Student: The target is a predicted GNAT-superfamily acetyltransferase from Micromonospora, possibly just one domain: MSSEEQALVAEELIDSVERGRFELYRDGELVGWLYYTHLKPNRYALRHTEVESSHQHQGVAGAMVRRVFDEIRAREGTITAICPFVVEFLSRTTTYADLIDARHPGYSDRAAAESAQAKTGG

The starting antibody Fv, with heavy (H:) and light (L:) chains each numbered sequentially, is: VH: QVQLQQSGAELVRPGTSVKISCKASGYDFAKYEQGWVKQRPGHGLEWIGDIIPAIGYINYNEKFKGKATLTADTSSSTAYMQLSSLTSEDSAVYFCATRDDDVMYWGQGTTLTVSS VL: DIQMTQSSSSFSVSLGDRTTITCKASEDVKNKVAWFQQKPGNAPRLLISGATKLQTGVPSRFSGSGSGKDYTLSITSLQTEDVATYYCQQRHSVIITFGGGTKLEIK

Folding the sequences together gives this model.
């Protein structure tokens, strides 16, 4: 990190490796998080997206997903789409299609992803 | 050293079910795909599906949906494939396989004979 | 599903000769092609990945080429241990498919 970083209005993505999630901060406040499992070879299964209740309907989840995708691209990784929100996000654009893991892309529609989580939810 | 050890040959009657196991060692079983391939004489190789044990994600060849059920037990590093409603068309050699980057490891194969 | 077609089911080839095995995909597979060698009673052995990447321990007389829909495995200076069935495989789509196989025999 450069010693000269300027902070005006900060949106920052932090990788919480110990919690297994990416965390999005706005002005130092945690506004959303995305749980992942880091698989081999360098595959990120994106499992569950949450947005802090007071920040819902403000585009937090979409902003976070874009930053997570950019970070995974910088790590030369791929994505397995498990989370229903991530699945739907990917269905609406081709911008990140290159990140989808060729062998294990995950679910292709939101209903399938939701059905799968209902079976493992307890 | 990566090793995939499959359960032994099976001779079964039509209409029954069979469960083939594939015990893995030498790698992080939970975080790699565990796949299954069918081979009949004269029919080449057919991919059945695969499972990522850590997340329970399964991808099936549509041709085998309803026929094959893939599961995994991370505590024993063992992948399983159950084949149901067996017919003579299910007689084949079945391989488990896993892939590490550009390297692929195969089990020794399990011969299934479905005989009336 | 993406079909992988190996047009020849078998070849008879003399020792020391060069041979090629072709594989045609029903759509562009973006070089996500692997080639396997299988001898009777054994599991398949990976020879080539990514259309052109020779695997460690595979003799340099094997090579892979192609792009788009058309892929080729070449064997120069054929040896007796090269008698086997060869399969192409695509991993471009979610559904993995194999070619029908090409059996290589000695004249």
């Amino acid at each position: 990190m450069s010693s000269e970083e300027q902070a005006l209005v900060a949106e920052e993505l932090i990788d919480s490796v110990e919690r297994g999630r990416f965390e999005l901060y706005r002005d130092g406040e945690l506004v959303g998080w995305l749980y992942y499992t880091h698989l081999k070879p360098n595959r990120y299964a994106l499992r569950h997206t949450e947005v802090e209740s007071s920040h819902q309907h403000q585009g937090v989840a979409g902003a976070m997903v874009r930053r997570v995708f950019d970070e995974i691209r910088a790590r030369e990784g791929t994505i397995t789409a498990i989370c229903p929100f991530v699945v739907e996000f990917l269905s609406r654009t081709t911008t990140y299609a290159d990140l989808i893991d060729a062998r294990h892309p995950g679910y292709s529609d939101r209903a399938a992803a939701e059905s799968a989580q209902a079976k493992t939810g307890g | 050293q990566v090793q995939l050890q499959q359960s032994g040959a099976e001779l079964v009657r039509p209409g029954t079910s069979v469960k083939i196991s594939c015990k893995a060692s030498g790698y992080d079983f939970a975080k790699y795909e565990q796949g299954w391939v069918k081979q009949r004489p004269g029919h080449g190789l057919e991919w059945i599906g695969d499972i990522i044990p850590a997340i329970g994600y399964i991808n099936y060849n549509e041709k085998f949906k309803g026929k094959a059920t893939l599961t995994a037990d991370t505590s024993s590093s063992t992948a399983y494939m159950q084949l149901s409603s067996l017919t003579s068309e299910d007689s084949a050699v079945y391989f488990c396989a896993t892939r590490d980057d550009d390297v692929m490891y195969w089990g020794q194969g399990t011969t299934l004979t479905v005989s009336s | 599903d993406i079909q992988m077609t190996q047009s020849s089911s078998s070849f008879s080839v003399s020792l020391g000769d060069r041979t090629t095995i072709t594989c045609k995909a029903s759509e562009d597979v973006k070089n996500k092609v692997a080639w396997f060698q299988q001898k009777p009673g054994n599991a398949p052995r990976l020879l080539i990945s990514g259309a052109t990447k020779l695997q460690t321990g595979v003799p340099s007389r094997f090579s892979g080429s192609g792009s788009g829909k058309d892929y080729t495995l070449s064997i120069t200076s054929l040896q007796t241990e090269d008698v086997a069935t060869y399969y192409c495989q695509q991993r471009h789509s979610v559904i993995i498919t194999f070619g029908g196989g090409t059996k290589l025999e000695i004249k």

Tutor: All structures and binding outcomes here are computational predictions, not assay measurements.

Student: Could you help me understand how H:A54L/H:N59Y affects recognition of the target?

Tutor: Predicted recognition suffers. In CDR-H2, H:A54 grazes target L39 and H:N59 grazes R103. The leucine packs on T37 instead, while the tyrosine finds no steady partner. The binder shifts, gaining backbone hydrogen bonds to Y107 but losing its hold on K40. Either mutation could be responsible.

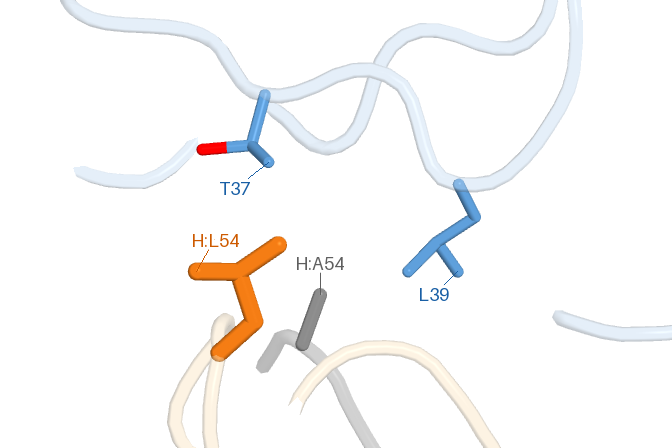
H:A54L near target T37 and L39, with the old side chain gray, the new one orange and target residues blue. Only one of the repeated predictions is pictured each time, with dashes for its possible hydrogen bonds; only those that persist from model to model count as bonds in the text.

Student: Is binding lost with H:E33G?

Tutor: Yes, predicted binding declines sharply. H:E33 in CDR-H1 hydrogen-bonds to target H104 and rests against it. Glycine has no side chain for either job, and no reliable pose emerges, so the glutamate is probably an anchor.

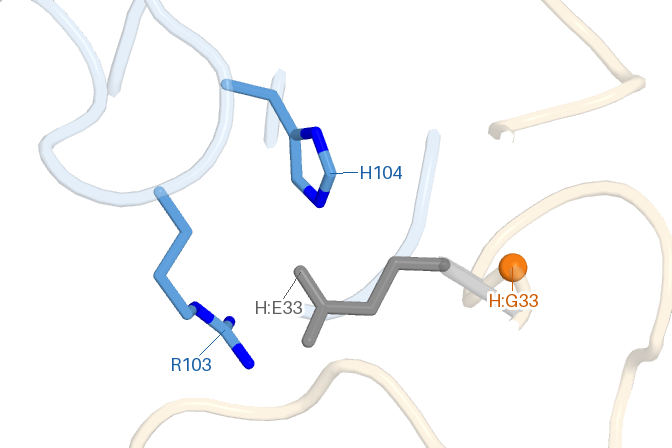
H:E33G laid onto the earlier pose, with target R103 and H104.

Student: Is the H:Y32N/H:M104W variant worth pursuing?

Tutor: Yes, it is predicted to bind better and becomes the best design so far. H:Y32 packs on target K40, yet neither the asparagine nor the CDR-H3 tryptophan makes steady contact. The binder resettles: H:K31 trades its backbone bond with K40 for a hydrogen bond to the H38 backbone, and the H:G56 and H:I58 backbones bond to Y107. The benefit looks indirect, and neither mutation can claim it alone.

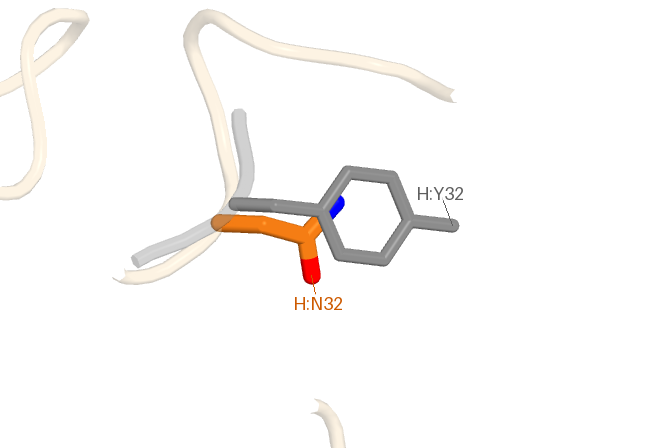
H:Y32N with the old binder laid onto the new pose and no target residue close enough to draw.

Student: What does L:T52S do to recognition?

Tutor: Modelled recognition looks essentially the same. The mutation removes a methyl group in CDR-L2, where neither residue steadily touches the target. We keep threonine.

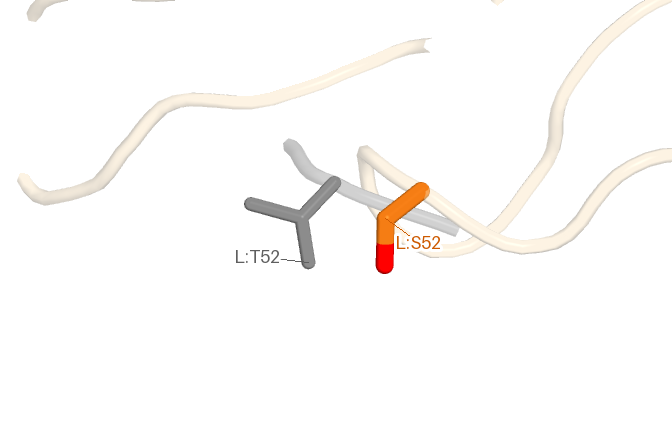
L:T52S, with no target residue close enough to draw.

Student: Is binding lost with L:V33L?

Tutor: No, predicted binding is preserved. Neither side chain at this CDR-L1 position engages the target. Elsewhere, H:E33 loses a salt bridge with target R103, and L:R91 comes near that like charge, without evident cost. Valine stays.

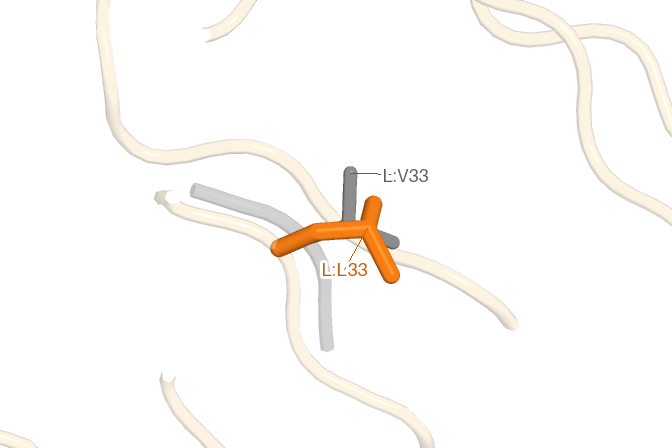
L:V33L, with no target residue near enough to show.

Student: Is H:D100Y/H:D101N worth pursuing?

Tutor: Not for binding, which is predicted to be about unchanged. In CDR-H3, H:D100 brushes target R103 and H:D101 forms a salt bridge with it. Neither replacement holds a contact, but the pose shifts and H:D50 pairs with R103, perhaps compensating. We retain both aspartates.

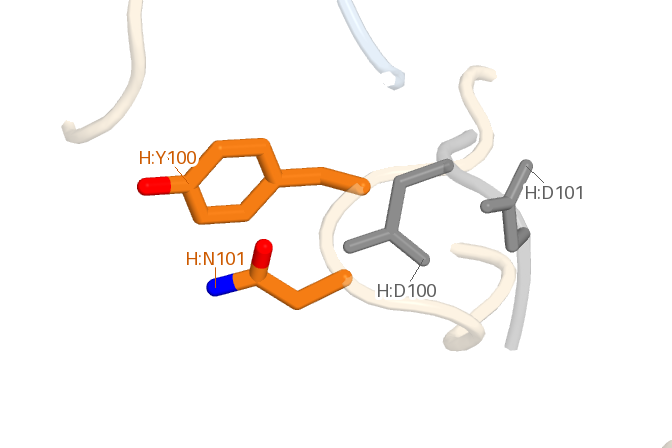
H:D100Y/H:D101N with the old binder laid onto the new pose and no target residue close enough to draw.

Student: I wonder how H:Y57N affects recognition.

Tutor: Recognition is predicted to suffer. The CDR-H2 tyrosine lies against target loop residues I82, G106 and Y107, whereas asparagine reaches only I82. A small polar amide probably cannot replace the ring's broad surface.

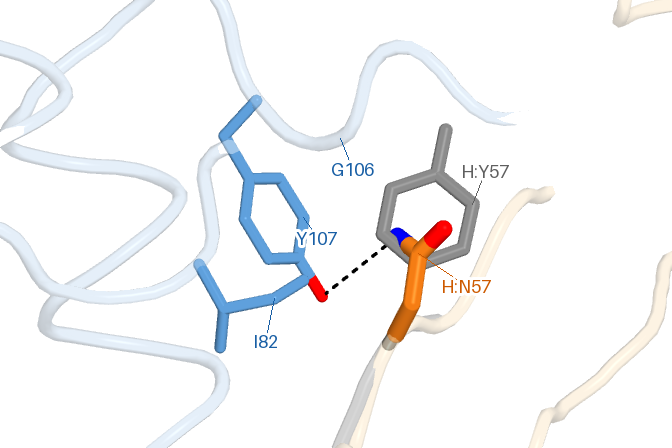
H:Y57N with target I82, G106 and Y107.

Student: Is binding lost with H:G56F/H:Y57I?

Tutor: Yes, modelled binding falls steeply. The H:G56 backbone bonds to target Y107 and H:Y57 covers the neighbouring patch, but the variant has no dependable pose. Bulk replacing glycine, loss of the tyrosine ring, or both could explain it.

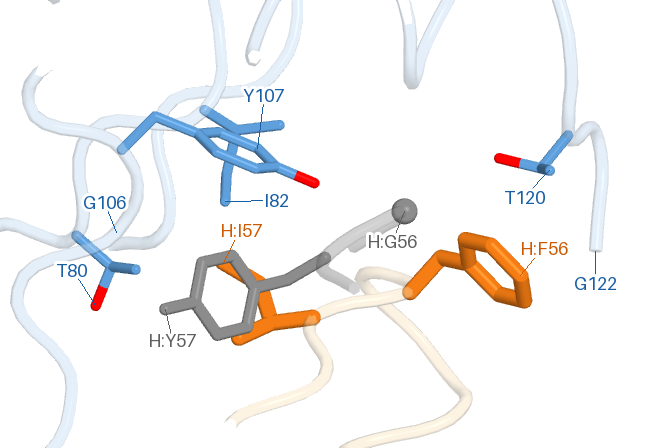
H:G56F/H:Y57I with target T80, I82, G106, Y107, T120 and G122.

Student: Is the H:Y57M/H:I58F variant worth pursuing?

Tutor: No, it is expected to bind worse. Methionine keeps the tyrosine's partners, target I82, G106 and Y107. Phenylalanine keeps the isoleucine's backbone bond to Y107 and packing on T120, and adds A116. These contacts don't explain the decline, though a flexible methionine may fit less snugly than a flat ring.

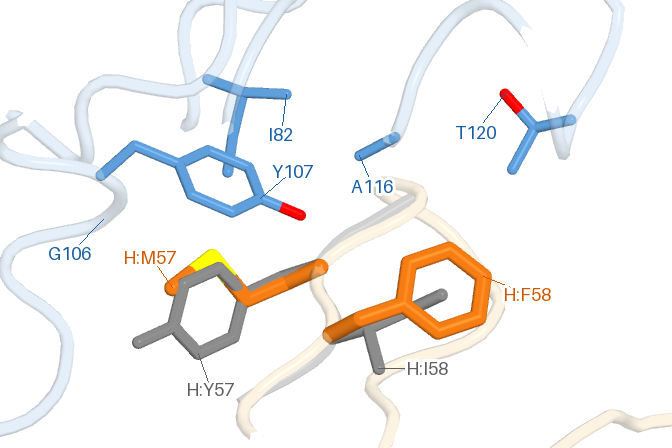
H:Y57M/H:I58F with target I82, G106, Y107, A116 and T120.

Student: Can you explain the effect of H:I55F on recognition?

Tutor: Predicted recognition suffers badly. H:I55 in CDR-H2 nestles among target strand residues T37, L39 and A45 and loop residue I82. With phenylalanine, no convincing pose appears, suggesting that this largely nonpolar site cannot accommodate the ring.

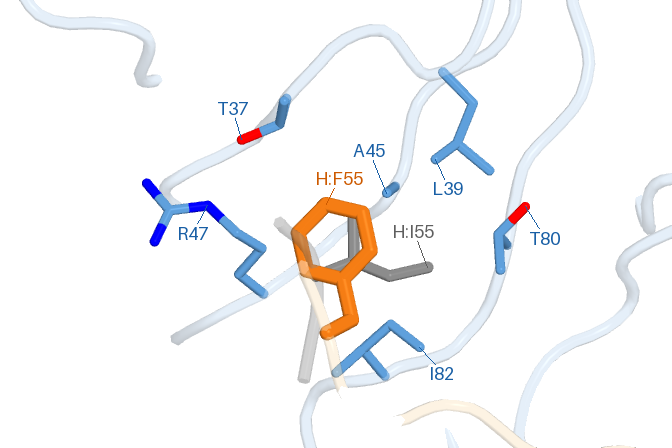
H:I55F with target T37, L39, A45, R47, T80 and I82.

Student: Is binding lost with H:G56A/H:Y57F?

Tutor: No, it is preserved in the prediction. Alanine retains glycine's backbone bond to target Y107 and adds packing on Q117 and T120. Phenylalanine covers I82, G106 and Y107 as tyrosine does, so the ring seems to matter more than the hydroxyl. With no clear gain, neither mutation is kept.

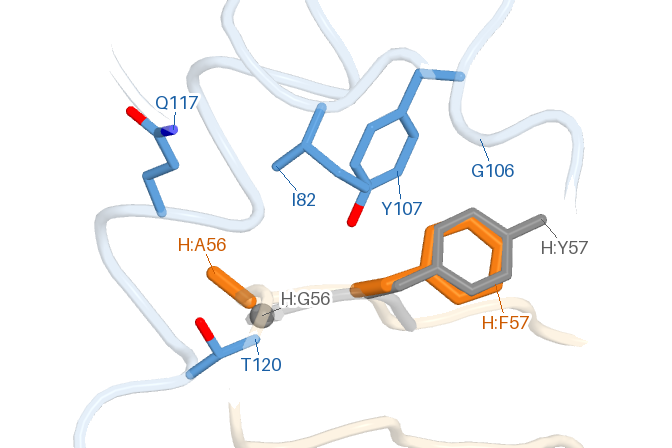
H:G56A/H:Y57F with target I82, G106, Y107, Q117 and T120.

Student: Is H:I55V worth pursuing?

Tutor: No, it is predicted to bind worse. Valine still touches target T37, L39, A45 and I82, and adds R47. Being one carbon smaller, it may fill the site less completely despite having the same neighbours.

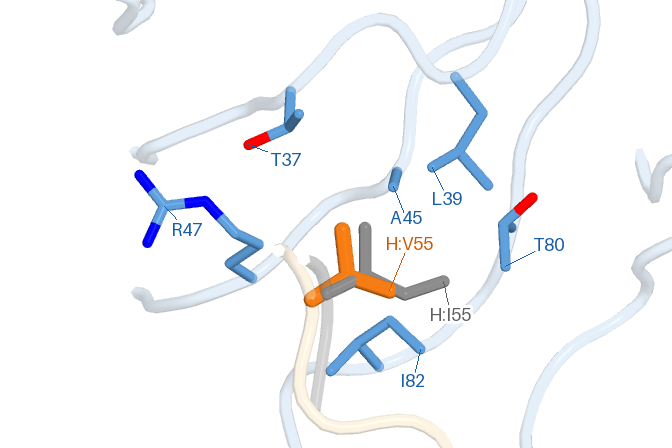
H:I55V with target T37, L39, A45, R47, T80 and I82.

Student: How does H:A54Q/H:D100N affect recognition?

Tutor: Modelled recognition suffers greatly. H:A54 only skims target T37 and R47, and H:D100 skims R103, yet the variant yields no reliable pose. Both variants enlarging H:A54 fare worse, which hints at crowding, but each carries a second mutation.

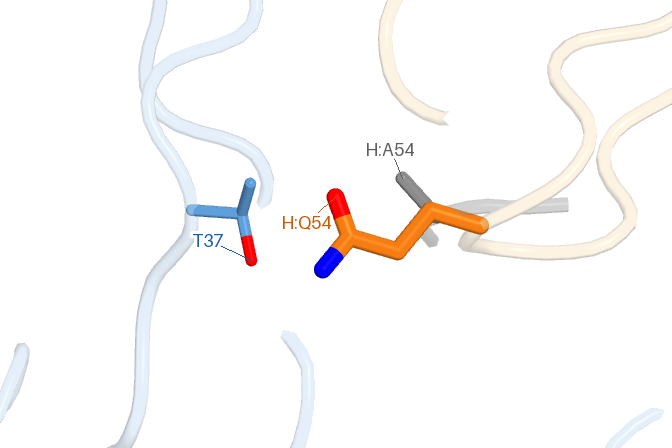
H:A54Q beside target T37.

Student: Is binding lost with H:I55T?

Tutor: Yes, predicted binding drops heavily. Threonine keeps target T37, A45 and I82 but lets go of L39. The pose shifts, losing the backbone bonds to Y107 and the salt bridge between H:E33 and R103. Threonine is shaped like valine, so its larger penalty suggests that a hydroxyl suits this site poorly.

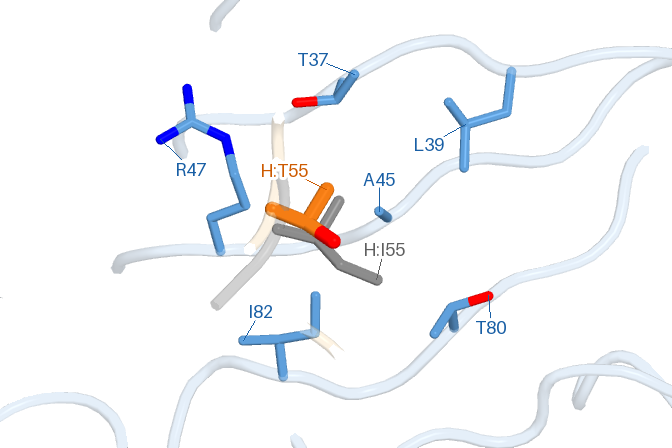
H:I55T with target T37, L39, A45, R47, T80 and I82.

Student: Is the H:K31Y variant worth pursuing?

Tutor: No, it is expected to bind worse. This CDR-H1 lysine hydrogen-bonds to the backbone of target H38 and packs on L39. Tyrosine only rests on T37, and H:E33 loses its salt bridge with R103. A long, flexible side chain with a donor at its tip seems better suited to this strand.

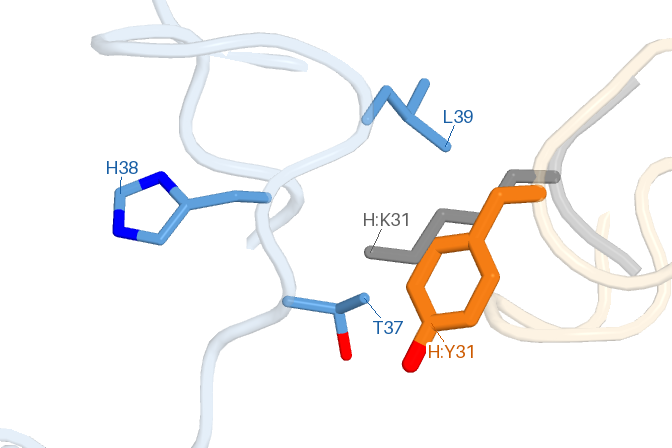
H:K31Y with target T37, H38 and L39.

Student: Could you help me understand what H:D101Y/L:R91S does to recognition?

Tutor: Predicted recognition improves, making this the best design so far. The aspartate's salt bridge with target R103 gives way to tyrosine packing on K40. In CDR-L3, an arginine without steady contact becomes a serine that grazes R103. As the pose shifts, H:N32 hydrogen-bonds to K40 and H:D50 pairs with R103, while the backbone bonds to Y107 and the H:E33 hydrogen bond to target H104 disappear. The new packing and reduced positive charge near R103 may both help, but their effects cannot be separated.

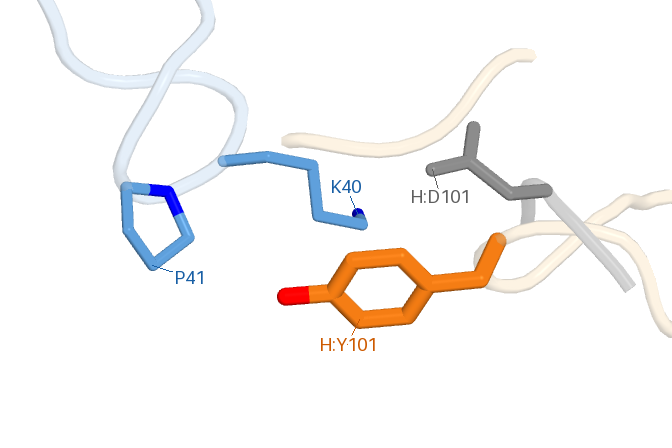
H:D101Y near target K40 and P41, with the old binder laid onto the new pose.

Student: Is binding lost with L:H92S?

Tutor: No, predicted binding improves, and the mutation is kept. The CDR-L3 histidine lightly touches target A102 and R103, and serine only A102. However, the neighbouring L:S93 gains a backbone hydrogen bond to R103, so the smaller side chain may let the loop settle closer.

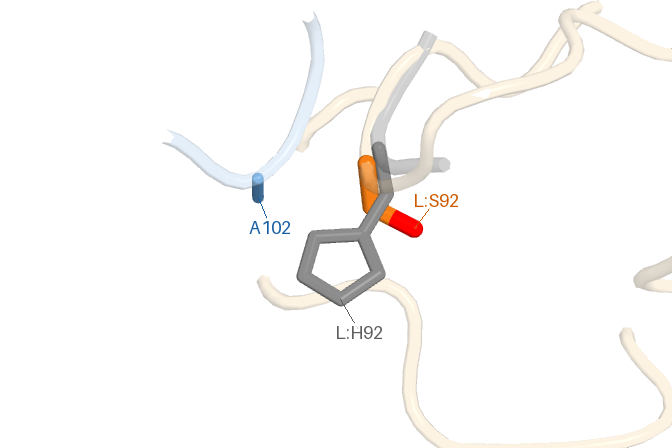
L:H92S beside target A102.

Student: Which design is best overall?

Tutor: The one carrying H:Y32N/H:D101Y/H:M104W/L:R91S/L:H92S. It is predicted to bind far better than the start, with a confidently modelled interface: VH: QVQLQQSGAELVRPGTSVKISCKASGYDFAKNEQGWVKQRPGHGLEWIGDIIPAIGYINYNEKFKGKATLTADTSSSTAYMQLSSLTSEDSAVYFCATRDYDVWYWGQGTTLTVSS VL: DIQMTQSSSSFSVSLGDRTTITCKASEDVKNKVAWFQQKPGNAPRLLISGATKLQTGVPSRFSGSGSGKDYTLSITSLQTEDVATYYCQQSSSVIITFGGGTKLEIK

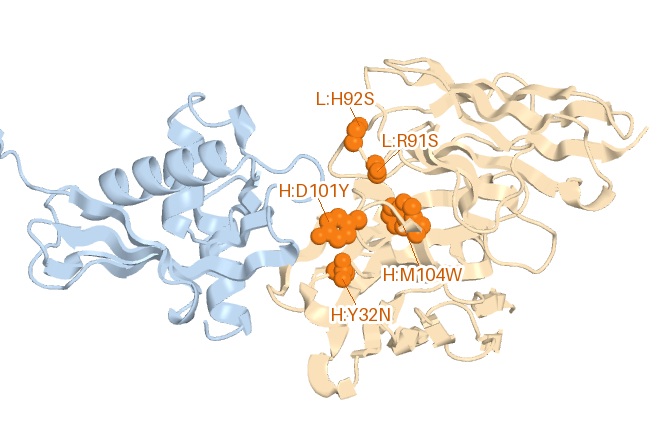
The final complex, with the target pale blue, the binder pale orange and side chains that differ from the start as orange spheres.

Student: What does this target want from a binder?

Tutor: The predictions favor isoleucine at H:55 against target T37, L39, A45 and I82, and an aromatic ring at H:57 over I82, G106 and Y107. They favor the acids H:E33 and H:D50 facing target R103 and H104, with small serines at L:91 and L:92 in a loop whose backbone bonds to A102 and R103. Along the target's strand, they favor H:K31 reaching the H38 backbone, and K40 held by a hydrogen bond from H:N32, a salt bridge from H:D100 and packing from H:Y101.

They argue against stripping the side chain from H:E33, replacing H:K31 with tyrosine, putting a small polar residue at H:57, or making H:55 bulkier, smaller or polar. More tentatively, since the evidence comes from paired mutations, they disfavor bulk at H:54 and H:56.